Side-chain changes in a minibinder modelled against a FeeM domain protein

The starting design was a minibinder of 94 residues that lay with its second helix against the target and its C-terminal loop extended across the target's strands and neighbouring loops. The target was an N-acyl amino acid synthase FeeM catalytic core domain-containing protein from Burkholderiales. Nothing was measured in the laboratory: all structures and outcomes were computational predictions.

Target sequence: MYIATEQHLSTHVQAFRANAAAAHAADERETGNTIIGVPFETPHSLRSLLLDQKEATAVPDHESSQRLFKIRAANSFGHRSSASILINKMYATRGYTTTGLPAQPMPDRITLMACEHDDTIGTITIGFDSGSGLNVDDLFQEEVDALRQRDRRVCEFTKLAMDSVVRSKRVLASLFHTAYIYAHRIKRYQDLLIEVNPRHVRFYERMLGFEVRGPERLNKRVNAPAVLLALDFAHAHEQIARFGGRPHLGDTERSLYPYFFSVAEEAGIVGRLSHR

Starting design: GDSNETEEERRRRERELRRLRELEAELRRKRAELMRLLEEYENGGQGDPELIAAIAAMIDEVEDLEDEYYMDSFFLYLNMPGYVHGSDAEAKNN

Folding the sequences together gives this model.
Amino acid sequence: MYIATEQHLSTHVQAFRANAAAAHAADERETGNTIIGVPFETPHSLRSLLLDQKEATAVPDHESSQRLFKIRAANSFGHRSSASILINKMYATRGYTTTGLPAQPMPDRITLMACEHDDTIGTITIGFDSGSGLNVDDLFQEEVDALRQRDRRVCEFTKLAMDSVVRSKRVLASLFHTAYIYAHRIKRYQDLLIEVNPRHVRFYERMLGFEVRGPERLNKRVNAPAVLLALDFAHAHEQIARFGGRPHLGDTERSLYPYFFSVAEEAGIVGRLSHR
Amino acid sequence: GDSNETEEERRRRERELRRLRELEAELRRKRAELMRLLEEYENGGQGDPELIAAIAAMIDEVEDLEDEYYMDSFFLYLNMPGYVHGSDAEAKNN
Repeated sequence: MYIATEQHLSTHVQAFRANAAAAHAADERETGNTIIGVPFETPHSLRSLLLDQKEATAVPDHESSQRLFKIRAANSFGHRSSASILINKMYATRGYTTTGLPAQPMPDRITLMACEHDDTIGTITIGFDSGSGLNVDDLFQEEVDALRQRDRRVCEFTKLAMDSVVRSKRVLASLFHTAYIYAHRIKRYQDLLIEVNPRHVRFYERMLGFEVRGPERLNKRVNAPAVLLALDFAHAHEQIARFGGRPHLGDTERSLYPYFFSVAEEAGIVGRLSHR
Repeated sequence: GDSNETEEERRRRERELRRLRELEAELRRKRAELMRLLEEYENGGQGDPELIAAIAAMIDEVEDLEDEYYMDSFFLYLNMPGYVHGSDAEAKNN
């Protein structure tokens, strides 16, 4: 009874460490600073109902039948260039421009990327509060200052970009969880801010637990409405502890948190980043 | 190059928008059915185990559709012109 519980946990930890070590070694050889390799979601039931021709045929030359993606920090020129291509494409489809990533990394921000092989399929940039402030200060300074006056350390995210053909809860969850690790677990920031069109409010509320902190205002740079959303990282911490690494709970827990890494996987990532 | 990719992207977006509208219509129908079941429950159906089970099942169906709708809506509108996502964008000069 007690011994069986310890052996069960040890088996899971061993599997986690072996998978993380293999992903780390392969990614460093190919691309450099890989944080973690992640499988995409299990094939949806419709593909299974169509007889799962791939499963039924058992094609032997497809040893890598499980699709994987990797999360990396965009630190090299090549990675930053690749991330900028996706970012610029996504902003162009929105009718906007943005400054892509600077050629050199900056200490007050980090860009994370999701990659399938050599293709960038997703990005997110976290900007850490500094003497220069945050981009959200332009429209929501009073609301952000209220957090600062309560001695809260705030960060924001920008440049969330997703390849238009990649619609994956796990890619989003992995980007956000890795951002949480950098911002909260390592740098000890407390609130994550974003300025978004009101249309996105329900998504962020339901999927991650963001709350509206700034009312609708006109963003004059793009002539469109925006609200300020905030996520308390304490909320994310609690949800990760409850649901992380348990995608089977997605039937009852409708947020993205079941698709987040497990606490054990998070600990492995923190350990690897501490040795870098 | 870019004009051909833009046309194909436009057609994909139009297909996705149609799918989103169909999902919204289905969600509206399921919400109406759930409301009907909840009214029956409130009007004396509290002791009916088949009604209770039907309500629970319909709640699950509605929540599954809502999750799909909000996810699909997010990805579609993340790529739509004129919608703010992030504080670092500037409008293109036309």

Along the binder's second helix, acidic residues paired with target Arg206 and Arg254, while Met71, Phe74, Phe75 and Leu78 covered a nonpolar surface including target Met162, Leu172, Phe203 and Met207. The loop made backbone hydrogen bonds to target Glu195 and Asn197, among others. All mutations were in the binder, and each mutant was made from, and compared with, the best design so far.

The first mutant, carrying p.Tyr70Phe, p.Met71Arg, p.Val84His and p.His85Glu, was predicted to bind far worse. Arg71 lost the methionine's packing against target Phe203 and Met207, and Phe70 and His84 only grazed the target. Glu85 traded packing on target Leu160, Val196 and Tyr204 for polar contacts, including a salt bridge to target Arg94, and the pose shifted. Charge at largely nonpolar sites was a plausible cause, although no mutation was isolated.

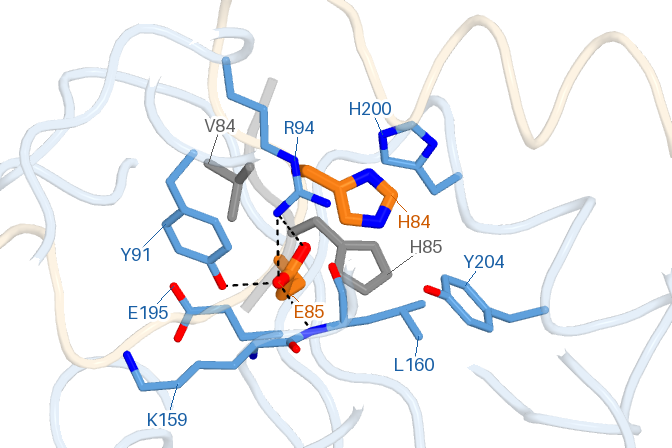
Mutations p.His85Glu and p.Val84His near target Arg94, Leu160 and Glu195, with old side chains gray, new ones orange and target residues blue. These views use one predicted model apiece and draw its polar contacts as dashes; the description keeps to bonds found in a majority of the models.

Combining p.Phe75Thr, p.Asp88Gln, p.Ala89Phe and p.Lys92Arg greatly reduced predicted binding. The small Thr75 no longer reached target Met162 or Leu172, and neutral Gln88 lost the salt bridge to target Lys159. In the altered pose, Phe89 met target Val222 while Arg92 made no lasting contact. The losses probably outweighed the new packing.

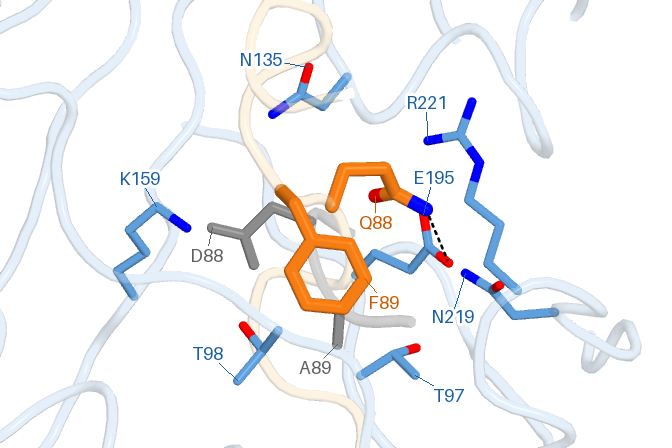
Mutations p.Asp88Gln and p.Ala89Phe with target Thr97, Lys159 and Arg221.

With p.Asp64Pro, p.Glu66Asp, p.Asp67Val and p.Val84Trp, predicted binding was essentially unchanged. Pro64 and Val67 replaced salt bridges to target Arg254 with packing, while Asp66 stayed paired with target Arg206. Trp84 reached target Tyr96 and Val222 as the binder moved. Gains and losses may have cancelled, and the starting design was retained.

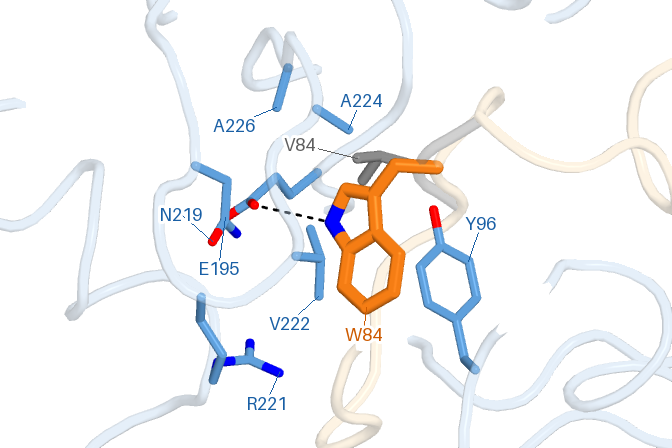
Mutation p.Val84Trp with target Tyr96, Glu195 and Val222.

The single mutation p.Asp67Tyr came out ahead in the prediction and was carried forward. The aspartate had formed salt bridges with target Arg206 and Arg254. The tyrosine instead lay against target Lys169, Met207, Arg254 and Ser255, hydrogen bonding to that serine's backbone, and binder Met71 gained contact with target Leu256. This patch apparently rewarded a large ring more than a complementary charge, perhaps because lysine and arginine also offer long nonpolar stems.

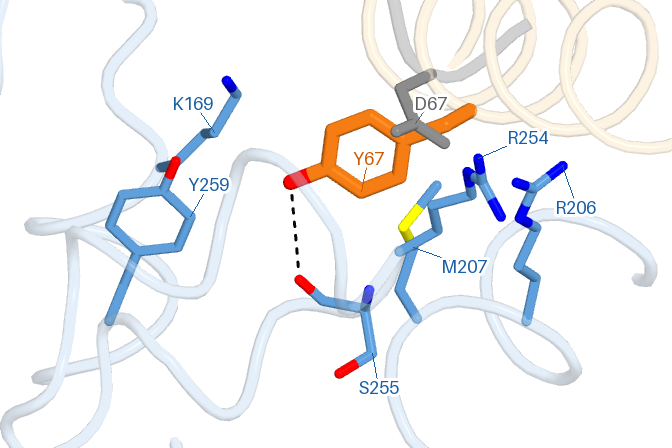
Mutation p.Asp67Tyr with target Lys169, Met207, Arg254 and Ser255.

Together, p.Glu63Tyr, p.Asp72Glu, p.Leu76Asn and p.Asp88Glu were predicted to be harmless but no improvement, and were not kept. Tyr63 gave up the salt bridge to target Arg254 while gaining contact with target Arg206. Glu72 paired with target Arg167, which Asn76 only brushed. In the shifted pose, these gains may have offset the loss of position 88's bonds to target Tyr91 and Lys159.

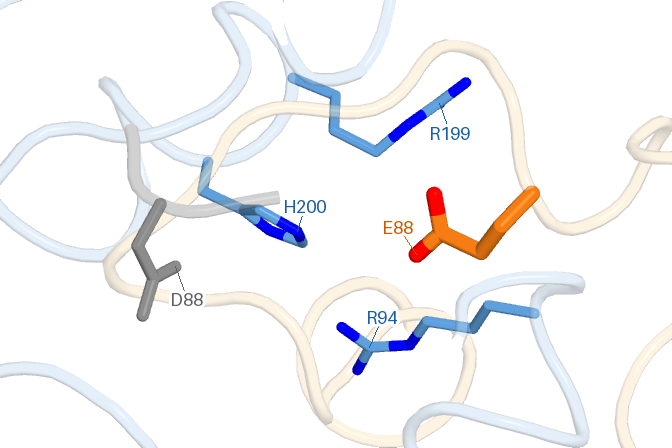
Mutation p.Asp88Glu, with the old binder laid onto the new pose and target Arg94, Arg199 and His200 drawn.

The set p.Glu66Ser, p.Met71Glu, p.Phe74Asn and p.Glu90Arg was predicted to be very harmful. The mutant could not be placed reliably, so its contacts were unknown. Previously, Glu66 had paired with target Arg206, and Met71 and Phe74 had between them covered target Leu172, Phe203, Tyr204 and Met207. Making this hydrophobic face polar was a likely cause.

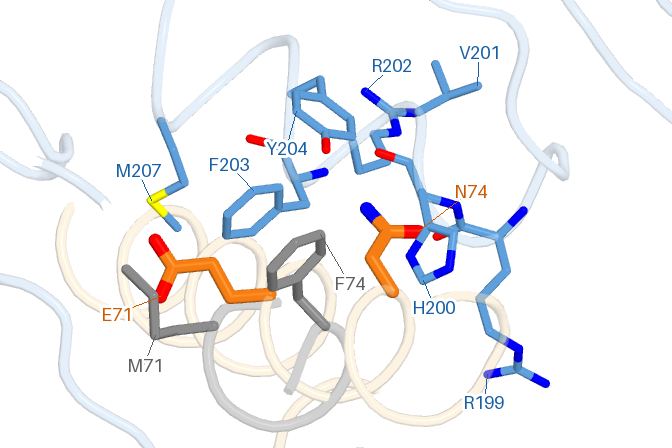
Mutations p.Met71Glu and p.Phe74Asn laid onto the earlier pose, with target Phe203, Tyr204 and Met207.

A mutant bearing p.Glu16Asp, p.Glu68Asn, p.Met71Val and p.Asp88Ser came out level in the prediction and was set aside. Asp16 preserved the salt bridge to target Arg167, Asn68 gained a hydrogen bond to target Ser48, and Ser88 lost the pairing with target Lys159. Val71 still touched target Lys169 and Met207, suggesting that a smaller hydrophobic residue could serve there.

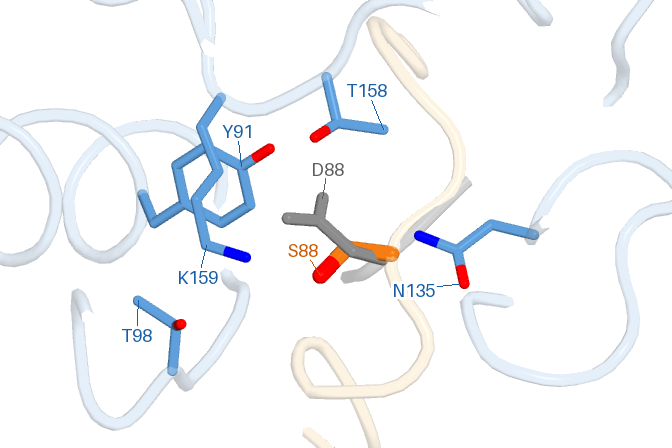
Mutation p.Asp88Ser with target Tyr91, Thr158 and Lys159.

On its own, p.Asn4Tyr left predicted binding unchanged and was not adopted. The asparagine had made no stable contact, whereas the tyrosine rested on target Ala92 and Thr93. Binder Asn79 meanwhile lost contact with target Met90, and the exchange brought no evident benefit.

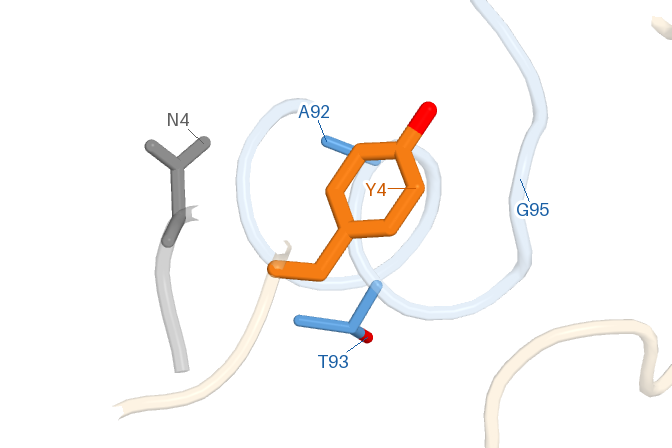
Mutation p.Asn4Tyr, with the old binder laid onto the new pose and target Ala92, Thr93 and Gly95 drawn.

The mutation p.Glu39Leu was predicted to be harmless, without advantage, and was not retained. Neither side chain at this position in the first helix engaged the target, which probably explained the indifference.

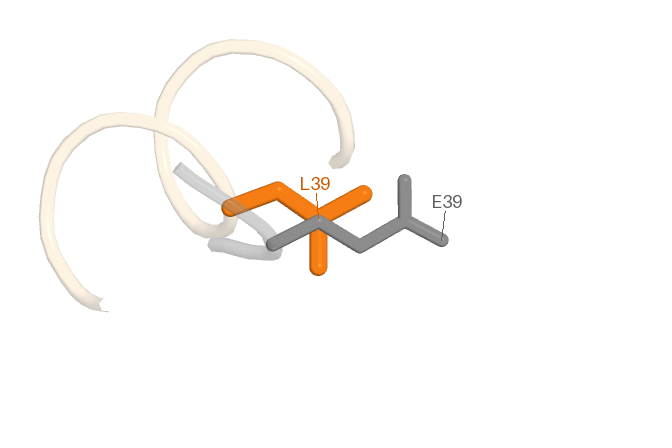
Mutation p.Glu39Leu, with no target residue close enough to be drawn.

Introducing p.Leu65Val, p.Phe75Ile, p.His85Phe and p.Lys92Arg reduced predicted binding. Position 65 remained out of contact, but Ile75 lost the ring's packing on target Ser168 and Leu172. Phe85 stayed against target Leu160 and Val196 without the histidine's hydrogen bond to target Tyr204, and Arg92 lost packing on target Tyr96 and Thr97. Any of these losses could have contributed.

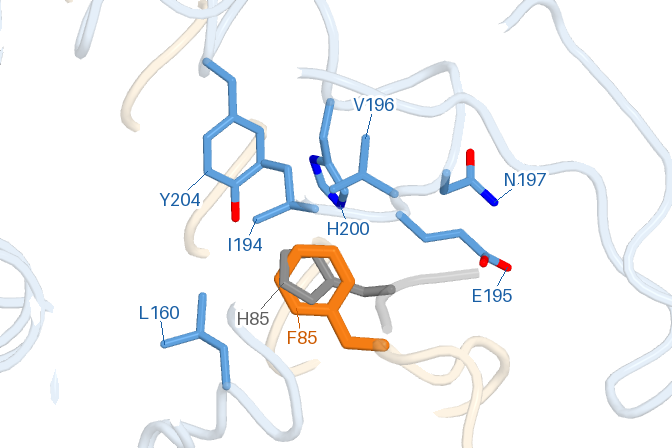
Mutation p.His85Phe with target Leu160, Val196, His200 and Tyr204.

Introducing p.Arg15Glu, p.Glu50Ala, p.Tyr83Phe and p.His85Met improved predicted binding, and all four were carried forward. Positions 15 and 50 had no lasting target contact before or after, but the loop settled differently. Where Tyr83 had met target Tyr96 and Asn197, Phe83 packed on target Glu195, Val196, Asn197, Val222, Ala224 and Ala226, largely the site formerly held by binder Val84. Met85 gave up the histidine's hydrogen bond to target Tyr204 and lay among target Phe157, Thr158, Leu160 and Ile194. A better nonpolar fit against the strands probably contributed, though the mutations were not separated here.

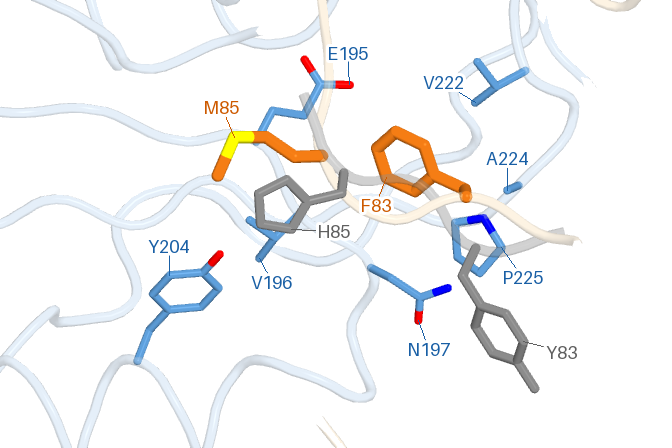
Mutations p.His85Met and p.Tyr83Phe with target Glu195, Val196, Tyr204, Val222 and Ala224.

The mutant with p.Glu66Arg, p.Leu76Met, p.Tyr77Lys and p.Glu90Arg fell far behind in the prediction. Arg66 put a positive charge beside target Arg206 where there had been a salt bridge, and Lys77 only skimmed target Arg199 and His200, on which the tyrosine had rested. Met76 made no stable contact. Arg90 engaged target Thr97 and Arg221 in the shifted pose, but repulsion and lost packing presumably dominated.

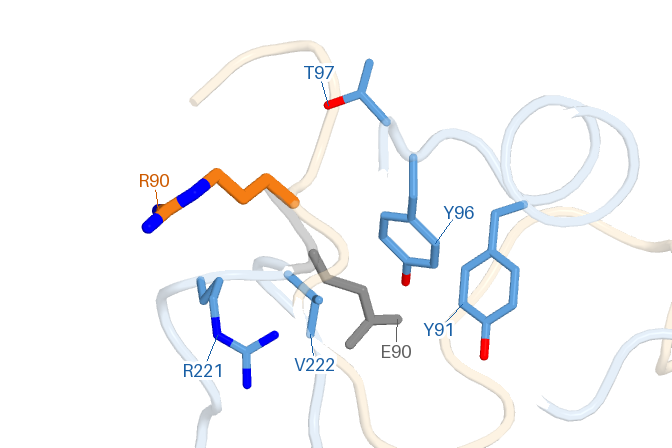
Mutation p.Glu90Arg with target Tyr96, Thr97 and Arg221.

With p.Met85Gln alone, the design was predicted to bind worse. Glutamine kept contact with target Leu160 but lost target Phe157, Thr158 and Ile194, and the pose changed. Because the two side chains are similar in length, the result suggested that the nonpolar character of methionine mattered in this arrangement of the loop.

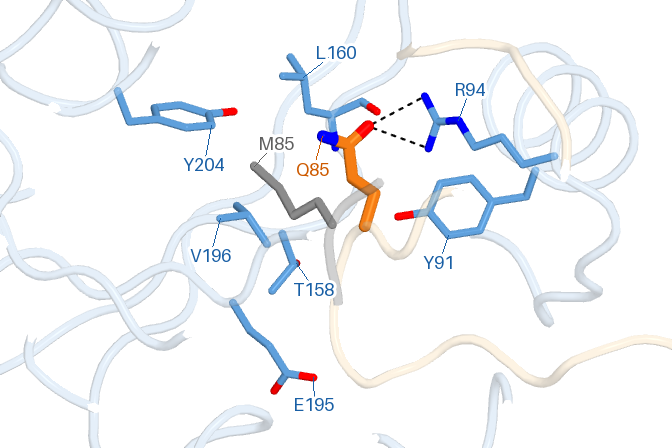
Mutation p.Met85Gln with target Tyr91, Thr158 and Leu160.

The combination of p.Leu78Arg, p.Phe83Lys, p.Ser87Ala and p.Asn93Met was predicted to be harmful. Arg78 lost packing on target Met162 and approached the like charge of target Arg94. Lys83 kept none of the phenylalanine's contacts, and Ala87 lost target Tyr91 and Arg221 as the binder moved. Met93 reached target Glu195, apparently too little to compensate for placing charges at hydrophobic positions.

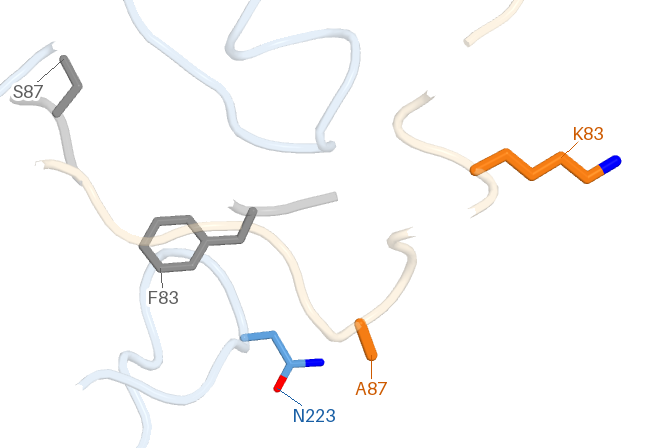
Mutations p.Phe83Lys and p.Ser87Ala, with the old binder laid onto the new pose and target Asn223 drawn.

After p.Phe74Val, p.Leu78Asp, p.Met80Asp and p.Asp88Trp, predicted binding was sharply reduced, and no dependable arrangement of the complex emerged. Phe74 had spanned target Leu160, Leu172, His200, Phe203 and Tyr204, with Leu78 beside it on target Leu160 and Met162. Shrinking one and charging the other plausibly undermined the helix's hold, although the mutations at positions 80 and 88 could also have contributed.

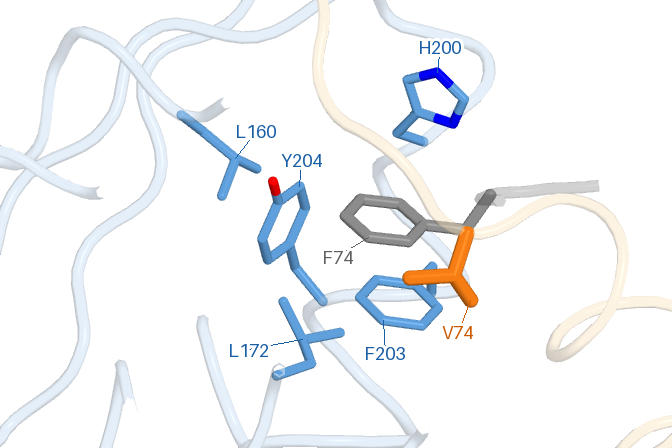
Mutation p.Phe74Val laid onto the earlier pose, with target Leu160, Leu172, Phe203 and Tyr204.

The single mutation p.Ser87Asn came out behind in the prediction. The serine had touched target Tyr91, whereas the asparagine hydrogen bonded to target Asn135 and Glu195, so the local contacts did not explain the decline. The cost may have lain in the helix, where binder Tyr70, Met71 and Tyr77 lost packing on target Phe203, Leu256 and His200, respectively.

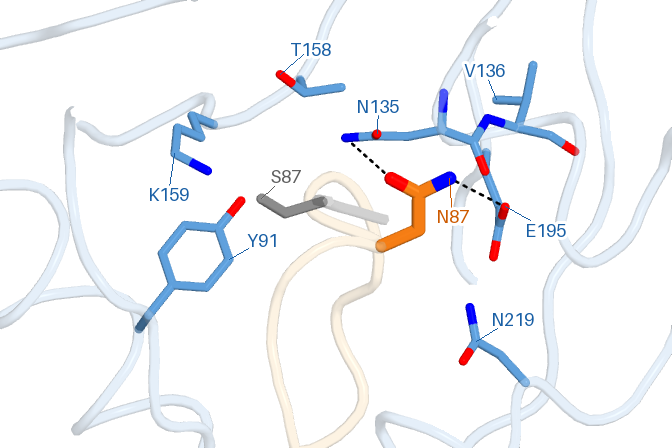
Mutation p.Ser87Asn with target Tyr91, Asn135 and Glu195.

The best design overall therefore carried p.Arg15Glu, p.Glu50Ala, p.Asp67Tyr, p.Tyr83Phe and p.His85Met. It was predicted to bind far better than the starting design, with a confidently modelled interface.

Final design: GDSNETEEERRRREEELRRLRELEAELRRKRAELMRLLEEYENGGQGDPALIAAIAAMIDEVEDLEYEYYMDSFFLYLNMPGFVMGSDAEAKNN

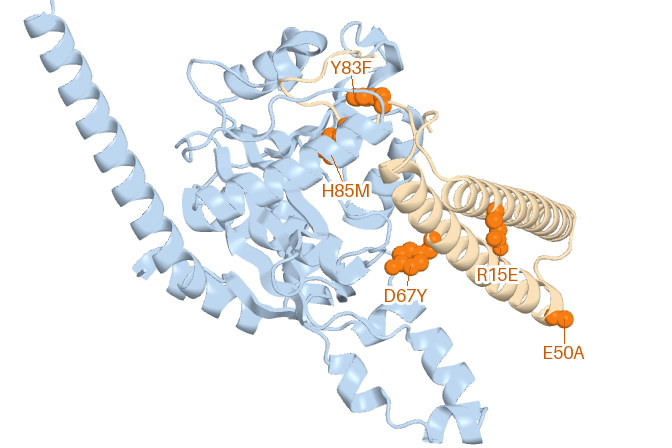
The final complex, with the target pale blue, the binder pale orange and side chains that differ from the start as orange spheres.

The predictions favored a binder with two nonpolar anchors. One was the helical face of Met71, Phe74, Phe75 and Leu78, bordered by Tyr70 and Tyr77 and extended by Tyr67, the only mutation that helped on its own. The other was the loop, with Phe83 near target Val196 and Ala224, Met85 near target Phe157 and Ile194, and backbone hydrogen bonds to target Glu195 and Asn197. The predictions also favored an acidic residue at binder position 66, facing target Arg206, and serine over asparagine at 87, whereas the salt bridges of binder positions 63, 64 and 88 appeared expendable in the combinations tried. They argued, mostly through combined mutations, against charge at binder positions 71, 78, 83 and 85, positive charge at 66, and removal of the rings at 74, 75 and 77.